Side-chain swaps in a nanobody against YjbQ

The target was the secondary thiamine-phosphate synthase enzyme YjbQ from an Omnitrophica bacterium: MHRIKVKTHKRDEIIDLTRDLQAWLNEEDARSGILVVYSPHTTAAISVNENYDPDVKSDMLCFLKGLVPQNSGFAHAEGNSDSHIKGGLFNFSQTFIVEDGRLMLGQWQGIYFMEFDGPRSREVWVKFIADG

The starting binder was a 114-residue nanobody, numbered here sequentially rather than by an antibody scheme: QVQLVESGGGLVQVGGSLRLSCVVSGSTFSNNIVGWYRQAPGKRREMVADIWYDGDTLYAGSVKGRFTISRDNAKKTSYLQMNNVKPEDTGVYYCRLDGSYDYWGQGTQVTVSS

Modelled complex:
Amino acid sequence: MHRIKVKTHKRDEIIDLTRDLQAWLNEEDARSGILVVYSPHTTAAISVNENYDPDVKSDMLCFLKGLVPQNSGFAHAEGNSDSHIKGGLFNFSQTFIVEDGRLMLGQWQGIYFMEFDGPRSREVWVKFIADG
Amino acid sequence: QVQLVESGGGLVQVGGSLRLSCVVSGSTFSNNIVGWYRQAPGKRREMVADIWYDGDTLYAGSVKGRFTISRDNAKKTSYLQMNNVKPEDTGVYYCRLDGSYDYWGQGTQVTVSS
């Protein structure tokens, strides 16, 4: 298992992991198999979405802020129930196909870390499982 | 159980220095990210500084260059050195241990006076 450090600077933020994941696969000489990408955080998530138009990310964050407002009368003492809910609406784990040393993504797909409770020091855990 | 105990808070004059400590028991500590947060009256808790198990750090913009977070894994302790303090640094400071569960200390009061 390898740990990727993610530093976030805003409460809600989307960070593209794709380049870092591909770089790690290259370092490991990972040719064919499955890459597991896991967020061990209850207030963050892993997602796949468009990596071309930056407005897609802005629109997602804007919509989620409206869907789960921070000041919604939640009982949790930390005051971050909105972050827990948003994290829970997404996946904390994603799996990807690796062929010929490359992440097999659609032309417009990026692999994203979704921060909902930043700024924070975060981790993403990655594991490559080679074909048998 | 996991316990976090903050100490070192108190009254400090503007421009002065203060060192906070957080002692952790009931946890491995060495595999966790340690954070310091603060809460002013009527406001949410906000992140001040984080430190990774290997010593890498992250600071809030408002304290960068003035505060230093550190850790001693053998003593299961984190420190927050607060230099050149300002009135806006007043609040309750909480230690956080980030892991499978989020653990918080009771907090220690820091009051900056002119």
């Amino acid at each position: 298992m390898h740990r990727i450090k993610v530093k976030t600077h805003k409460r809600d933020e989307i960070i593209d992991l794709t380049r870092d994941l591909q770089a790690w696969l290259n370092e490991e000489d990972a040719r064919s198999g499955i890459l597991v990408v896991y967020s061990p955080h209850t207030t963050a998530a892993i997602s796949v979405n468009e990596n071309y138009d930056p407005d897609v990310k802005s629109d997602m964050l804007c919509f989620l802020k409206g869907l789960v407002p921070q000041n919604s009368g939640f009982a949790h003492a930390e005051g971050n129930s909105d972050s827990h809910i948003k994290g829970g609406l997404f996946n904390f784990s994603q799996t990807f196909i690796v062929e010929d040393g490359r992440l097999m993504l659609g032309q417009w797909q990026g692999i994203y870390f979704m921060e909902f409770d930043g700024p924070r020091s975060r981790e993403v855990w990655v594991k490559f499982i080679a074909d048998g | 159980q996991v316990q976090l105990v903050e100490s070192g808070g108190g009254l400090v004059q503007v421009g002065g220095s203060l060192r906070l400590s957080c002692v952790v028991s009931g946890s491995t500590f060495s595999n966790n990210i340690v954070g310091w947060y603060r809460q002013a009256p009527g406001k949410r808790r906000e992140m001040v500084a984080d430190i990774w198990y290997d010593g890498d750090t992250l600071y809030a913009g408002s304290v960068k260059g003035r505060f230093t977070i550190s850790r001693d894994n053998a003593k299961k302790t984190s420190y927050l050195q607060m230099n050149n303090v300002k009135p806006e640094d007043t609040g309750v400071y909480y230690c956080r241990l980030d892991g499978s569960y989020d653990y918080w200390g009771q907090g220690t009061q820091v009051t900056v006076s002119s």

The site lay mainly on the target strands running from Arg3 to Thr8 and from Arg120 to Glu123, bordered by loop residues including His9, His41 and Glu78. All structures and binding effects were computed rather than measured, and may be mistaken. Each mutant was made from, and compared with, the best design so far, called the template.

Tyr101→Leu, in the binder's CDR3, was expected to leave affinity about the same. The starting design had no reliable binding pose for comparison, and the leucine made no lasting contact with the target. The swap was not kept.

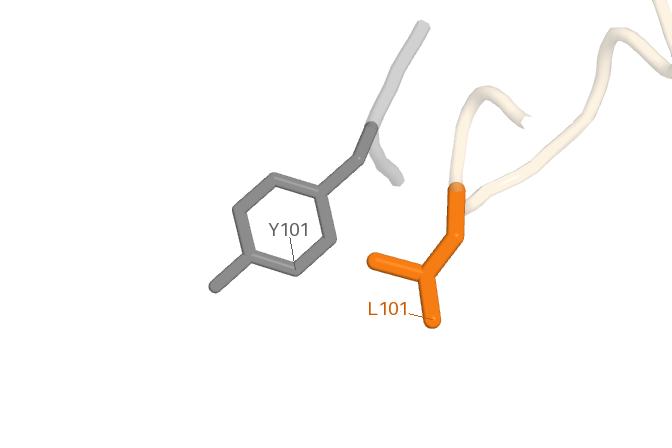
Tyr101→Leu, with the old side chain gray and the new one orange; target residues, blue in close-ups, were too distant to be drawn. These views use one predicted model apiece and draw its polar contacts as dashes; the description keeps to bonds found in a majority of the models.

As a result of Asp54→Gln in CDR2 and Arg96→Lys in CDR3, predicted affinity decreased. One swap removed a negative charge and the other reshaped a positive one, but without a dependable pose the loss could not be explained.

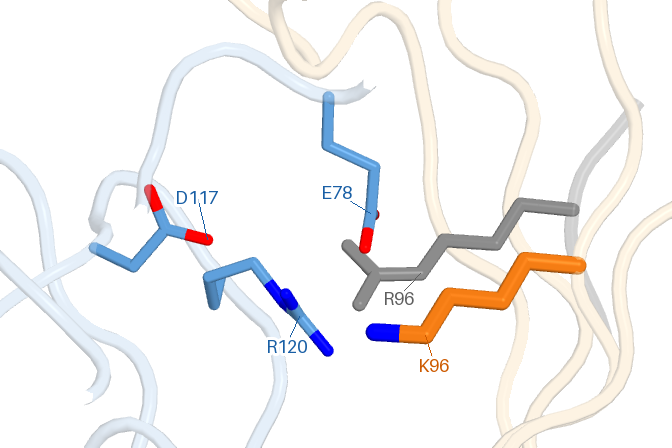
Arg96→Lys, with target Glu78, Asp117 and Arg120.

The Asp56→Tyr mutant looked, in the model, like a worse binder than the template. A small CDR2 acid had become a bulky, neutral aromatic. The pose again remained uncertain, and the starting design stayed the template.

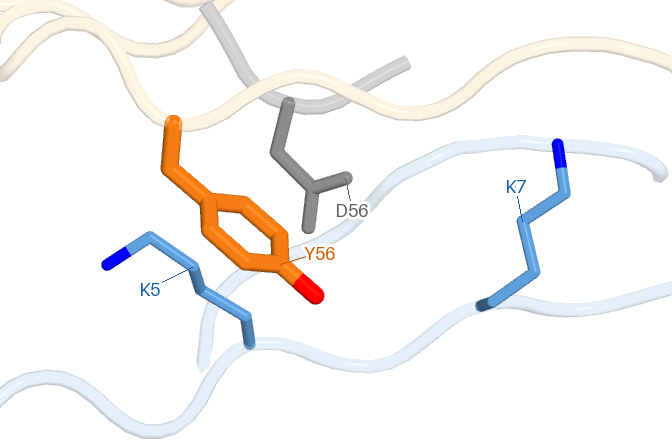
Asp56→Tyr, with target Lys5 and Lys7.

Together, Tyr53→Trp in CDR2 and Ser100→Gly in CDR3 were predicted to leave the nanobody binding more tightly. A credible pose emerged, with the tryptophan against target Arg3, Lys5 and Glu123 and the glycine just grazing target Pro40. A broad indole ring suits the long carbon stems of such charged residues, although this mutant could not divide the credit between the swaps. Both entered the template.

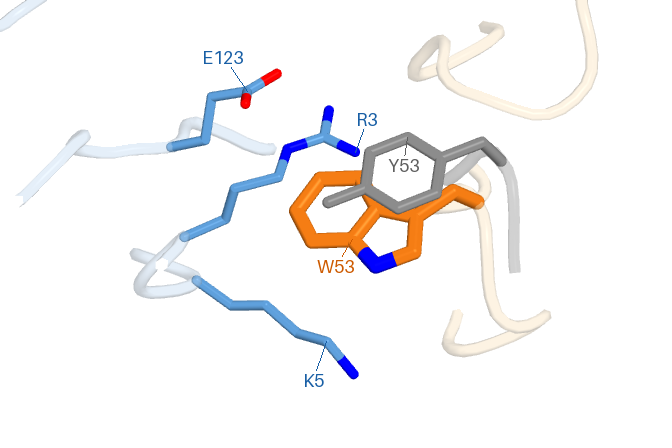
Tyr53→Trp, with target Arg3, Lys5 and Glu123.

Asp50→Leu in CDR2 was expected to lower affinity sharply. The aspartate had rested against target Ser121, hydrogen-bonding to its side chain and backbone. A leucine side chain cannot make such bonds, which probably explained why the mutant had no settled pose.

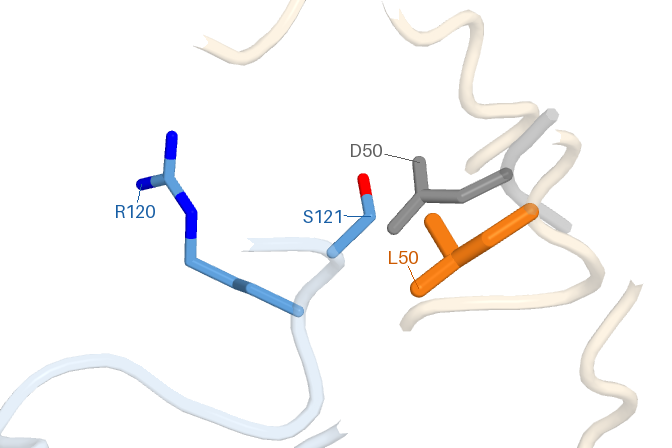
Asp50→Leu, with target Arg120 and Ser121.

With Ile33→Glu in CDR1 and Arg96→Thr in CDR3, computed affinity fell steeply. The isoleucine had lain across target Ser121, Arg122 and Glu123, while the binder's arginine had sat near the like charge of target Arg120. No reliable pose survived. Placing an acid beside target Glu123 may have outweighed any relief of repulsion, but neither swap was tested alone.

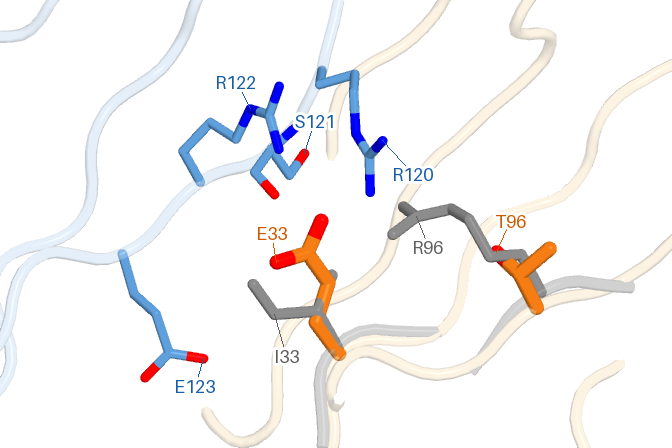
Ile33→Glu and Arg96→Thr laid onto the template's pose, with target Arg120, Ser121, Arg122 and Glu123.

The mutant carrying Asp54→Glu in CDR2 and Asp98→Glu in CDR3 was modelled as a worse binder than the template. The aspartates had formed salt bridges with target Lys5 and Arg120, respectively. Each swap preserved the charge and added only a methylene group, yet the pose became uncertain, suggesting that length mattered at one or both positions.

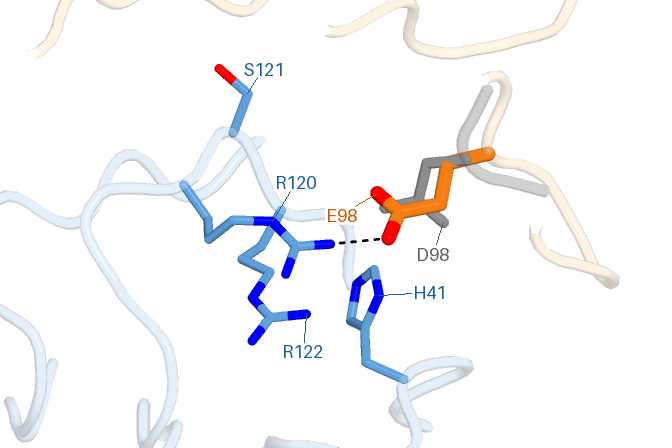
Asp98→Glu, with target His41, Arg120, Ser121 and Arg122.

Arg96→Glu and Asp102→Tyr, both in CDR3, were predicted to leave the nanobody binding less tightly. At position 96, repulsion from target Arg120 became a salt bridge. Position 102 gave up its own bridge to that arginine, escaped the like charge of target Glu78, and hydrogen-bonded to target His41 and Arg122. Binder framework residues Tyr37 and Arg44 also gained contacts. However, binder Asp98 lost its bridge to target Arg120, and binder Trp52 its hydrogen bond to the backbone of target Arg122. The losses apparently outweighed the gains, and the template stood.

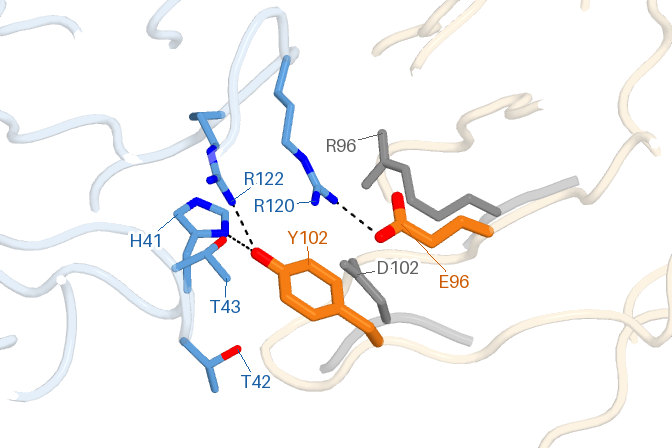
Asp102→Tyr and Arg96→Glu, with target His41, Thr42, Thr43, Arg120 and Arg122.

Trp53→Gln in CDR2 was expected to lower affinity. The glutamine hydrogen-bonded to target Glu123 but did not reproduce the ring's packing against target Arg3, Lys5 and Glu123. Neighbouring binder Trp52 also lost its bond to the target backbone. A polar contact seemed a poor substitute for a broad surface.

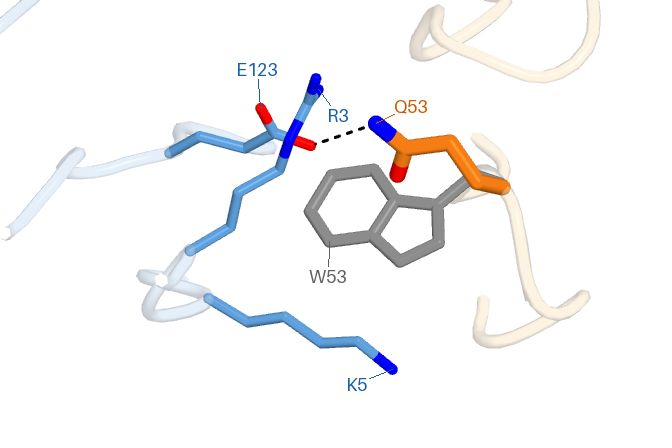
Trp53→Gln, with target Arg3, Lys5 and Glu123.

As a result of Asp50→Asn in CDR2 and Asp102→Tyr in CDR3, predicted affinity decreased greatly. The aspartates had engaged target Ser121 and Arg120, respectively, and without them no clear pose was found. Binder Tyr102 had been compatible with a pose earlier, so suspicion fell on position 50, where even a similarly sized amide might not replace a carboxylate. The paired swaps left this unproven.

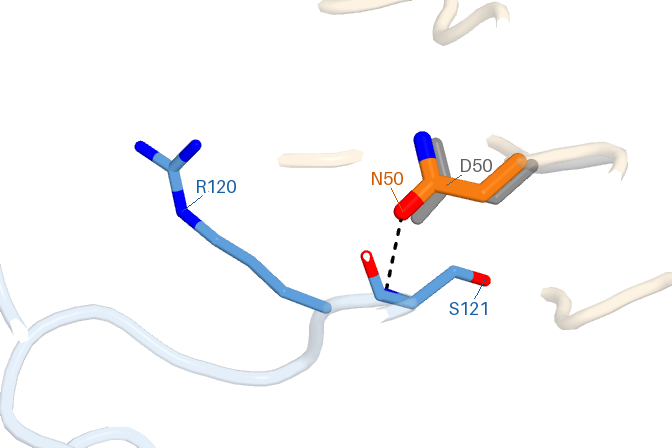
Asp50→Asn, with target Arg120 and Ser121.

The Asp98→Ser mutant, altered in CDR3, looked neither better nor worse than the template in predicted binding. The salt bridge to target Arg120 disappeared and the serine found no steady partner, but binder Tyr37 gained a hydrogen bond to the same arginine, perhaps compensating. The template kept Asp98.

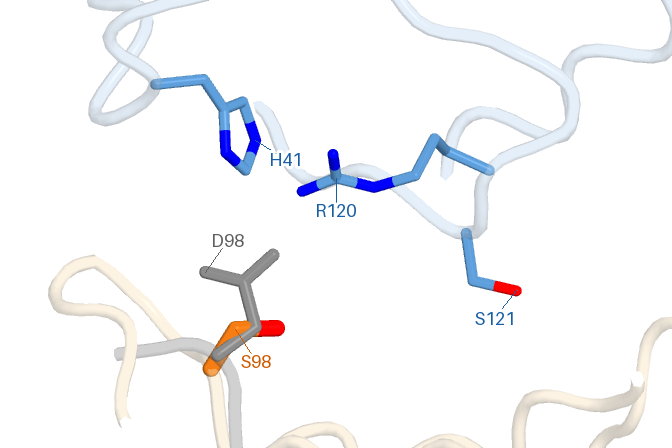
Asp98→Ser, with target His41, Arg120 and Ser121.

By prediction, Asn31→Gly in CDR1 left the nanobody binding about as tightly. This position hydrogen-bonded to target Arg3 through its own backbone, so the bond could survive removal of the side chain. The swap was not carried forward.

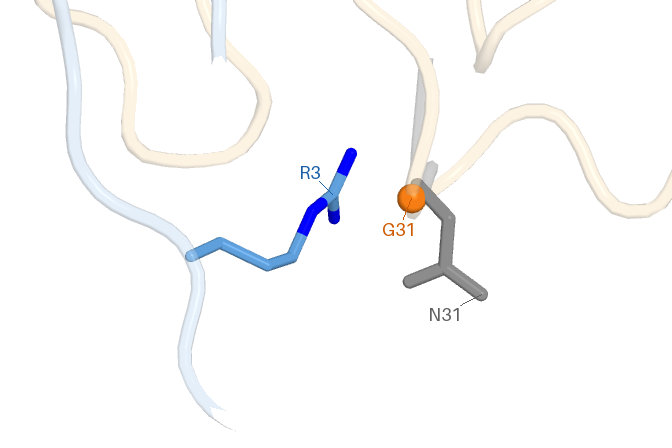
Asn31→Gly, with target Arg3.

Trp52→Phe in CDR2 was expected to raise affinity. The phenylalanine still lay against target Lys5, Lys7 and Ser121, but lacked the tryptophan's contact with target Val6 and its hydrogen bond to the backbone of target Arg122. The contacts did not explain the gain, though the smaller ring may have fitted more easily. This mutant became the template.

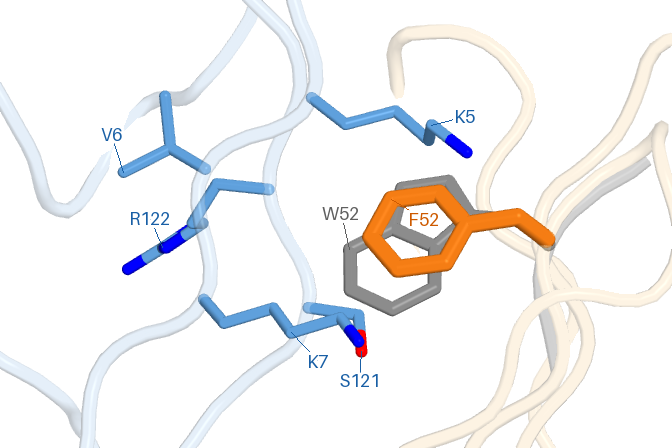
Trp52→Phe, with target Lys5, Val6, Lys7, Ser121 and Arg122.

After Asn31→Asp in CDR1, computed affinity roughly held. The backbone's hydrogen bond to target Arg3 persisted, and the new acid formed no salt bridge with it. Binder Arg96 came to rest against target Arg120 without evident benefit, and the template was unchanged.

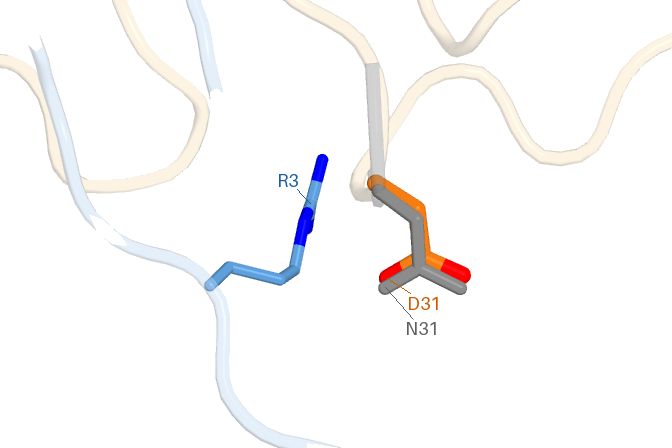
Asn31→Asp, with target Arg3.

The Trp53→Tyr mutant, which restored the original CDR2 residue at this position, was modelled as a far worse binder than the template. Tyrosine still touched target Arg3 but no longer covered target Lys5 or Glu123. An unfavorable approach of binder Asp98 to target Glu123 also vanished, without rescuing the mutant. Because binder Gly100 remained, this swap isolated the value of the tryptophan, which probably came from its larger ring.

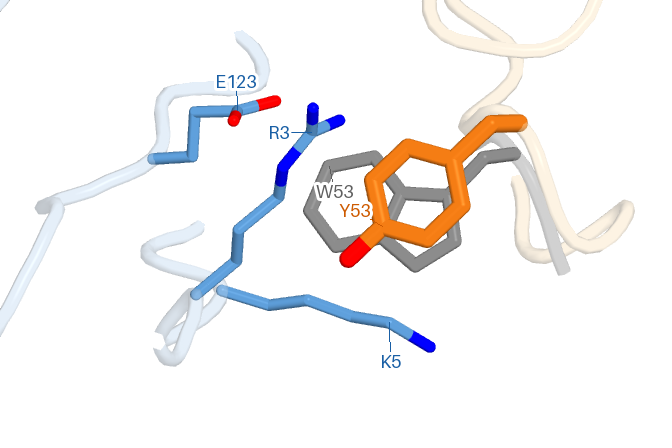
Trp53→Tyr, with target Arg3, Lys5 and Glu123.

Leu58→Phe in CDR2 was predicted to leave the nanobody binding more tightly. Leucine had touched target Lys7 and Arg120; phenylalanine kept these contacts and extended to target Thr8, His9 and Ser121. In the binder's framework, Met47 gained packing against target Arg120, while Arg44 lost a hydrogen bond to target Asn71. The flat ring plausibly covered the strands more fully, and the swap was kept.

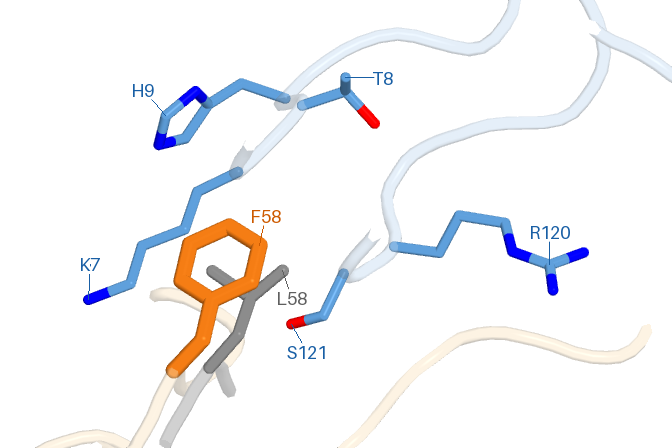
Leu58→Phe, with target Lys7, Thr8, His9, Arg120 and Ser121.

The best design thus carried Trp52→Phe, Tyr53→Trp, Leu58→Phe and Ser100→Gly. It was predicted to bind far better than the start, with moderate confidence in the modelled interface. Its sequence was: QVQLVESGGGLVQVGGSLRLSCVVSGSTFSNNIVGWYRQAPGKRREMVADIFWDGDTFYAGSVKGRFTISRDNAKKTSYLQMNNVKPEDTGVYYCRLDGGYDYWGQGTQVTVSS

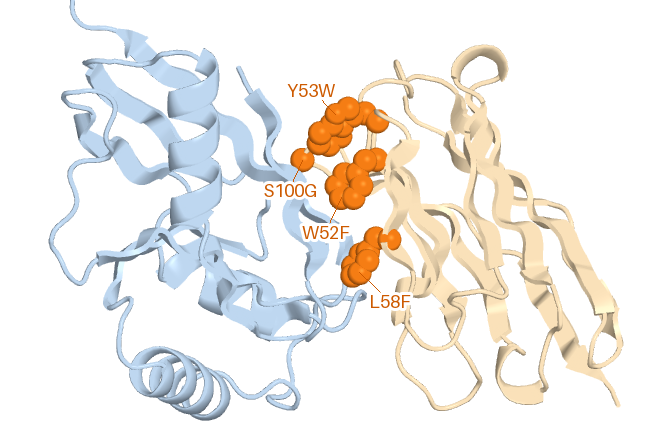
The final complex, with the target pale blue, the binder pale orange and the side chains that differ from the start as orange spheres.

Against this target, the predictions favored aromatic CDR2 side chains laid over the long, charged residues of the strands. Ring choice depended on position: phenylalanine over tryptophan at 52, tryptophan over tyrosine or glutamine at 53, and phenylalanine over leucine at 58. They also favored keeping binder Asp50 to hydrogen-bond with target Ser121 and, less certainly, the hydrophobic Ile33 nearby. Short acids completed the modelled interface, with binder Asp54 and Asp56 meeting the target's lysines, and binder Asp98 and Asp102 meeting target Arg120.

Binder position 31, which made its contact through the backbone, tolerated glycine or aspartate, and position 98 tolerated serine. The predictions argued most clearly against a nonpolar side chain at 50 or a smaller one at 53. Paired swaps also cautioned against lengthening the acids, or rearranging the charges around target Arg120 for the sake of a new salt bridge.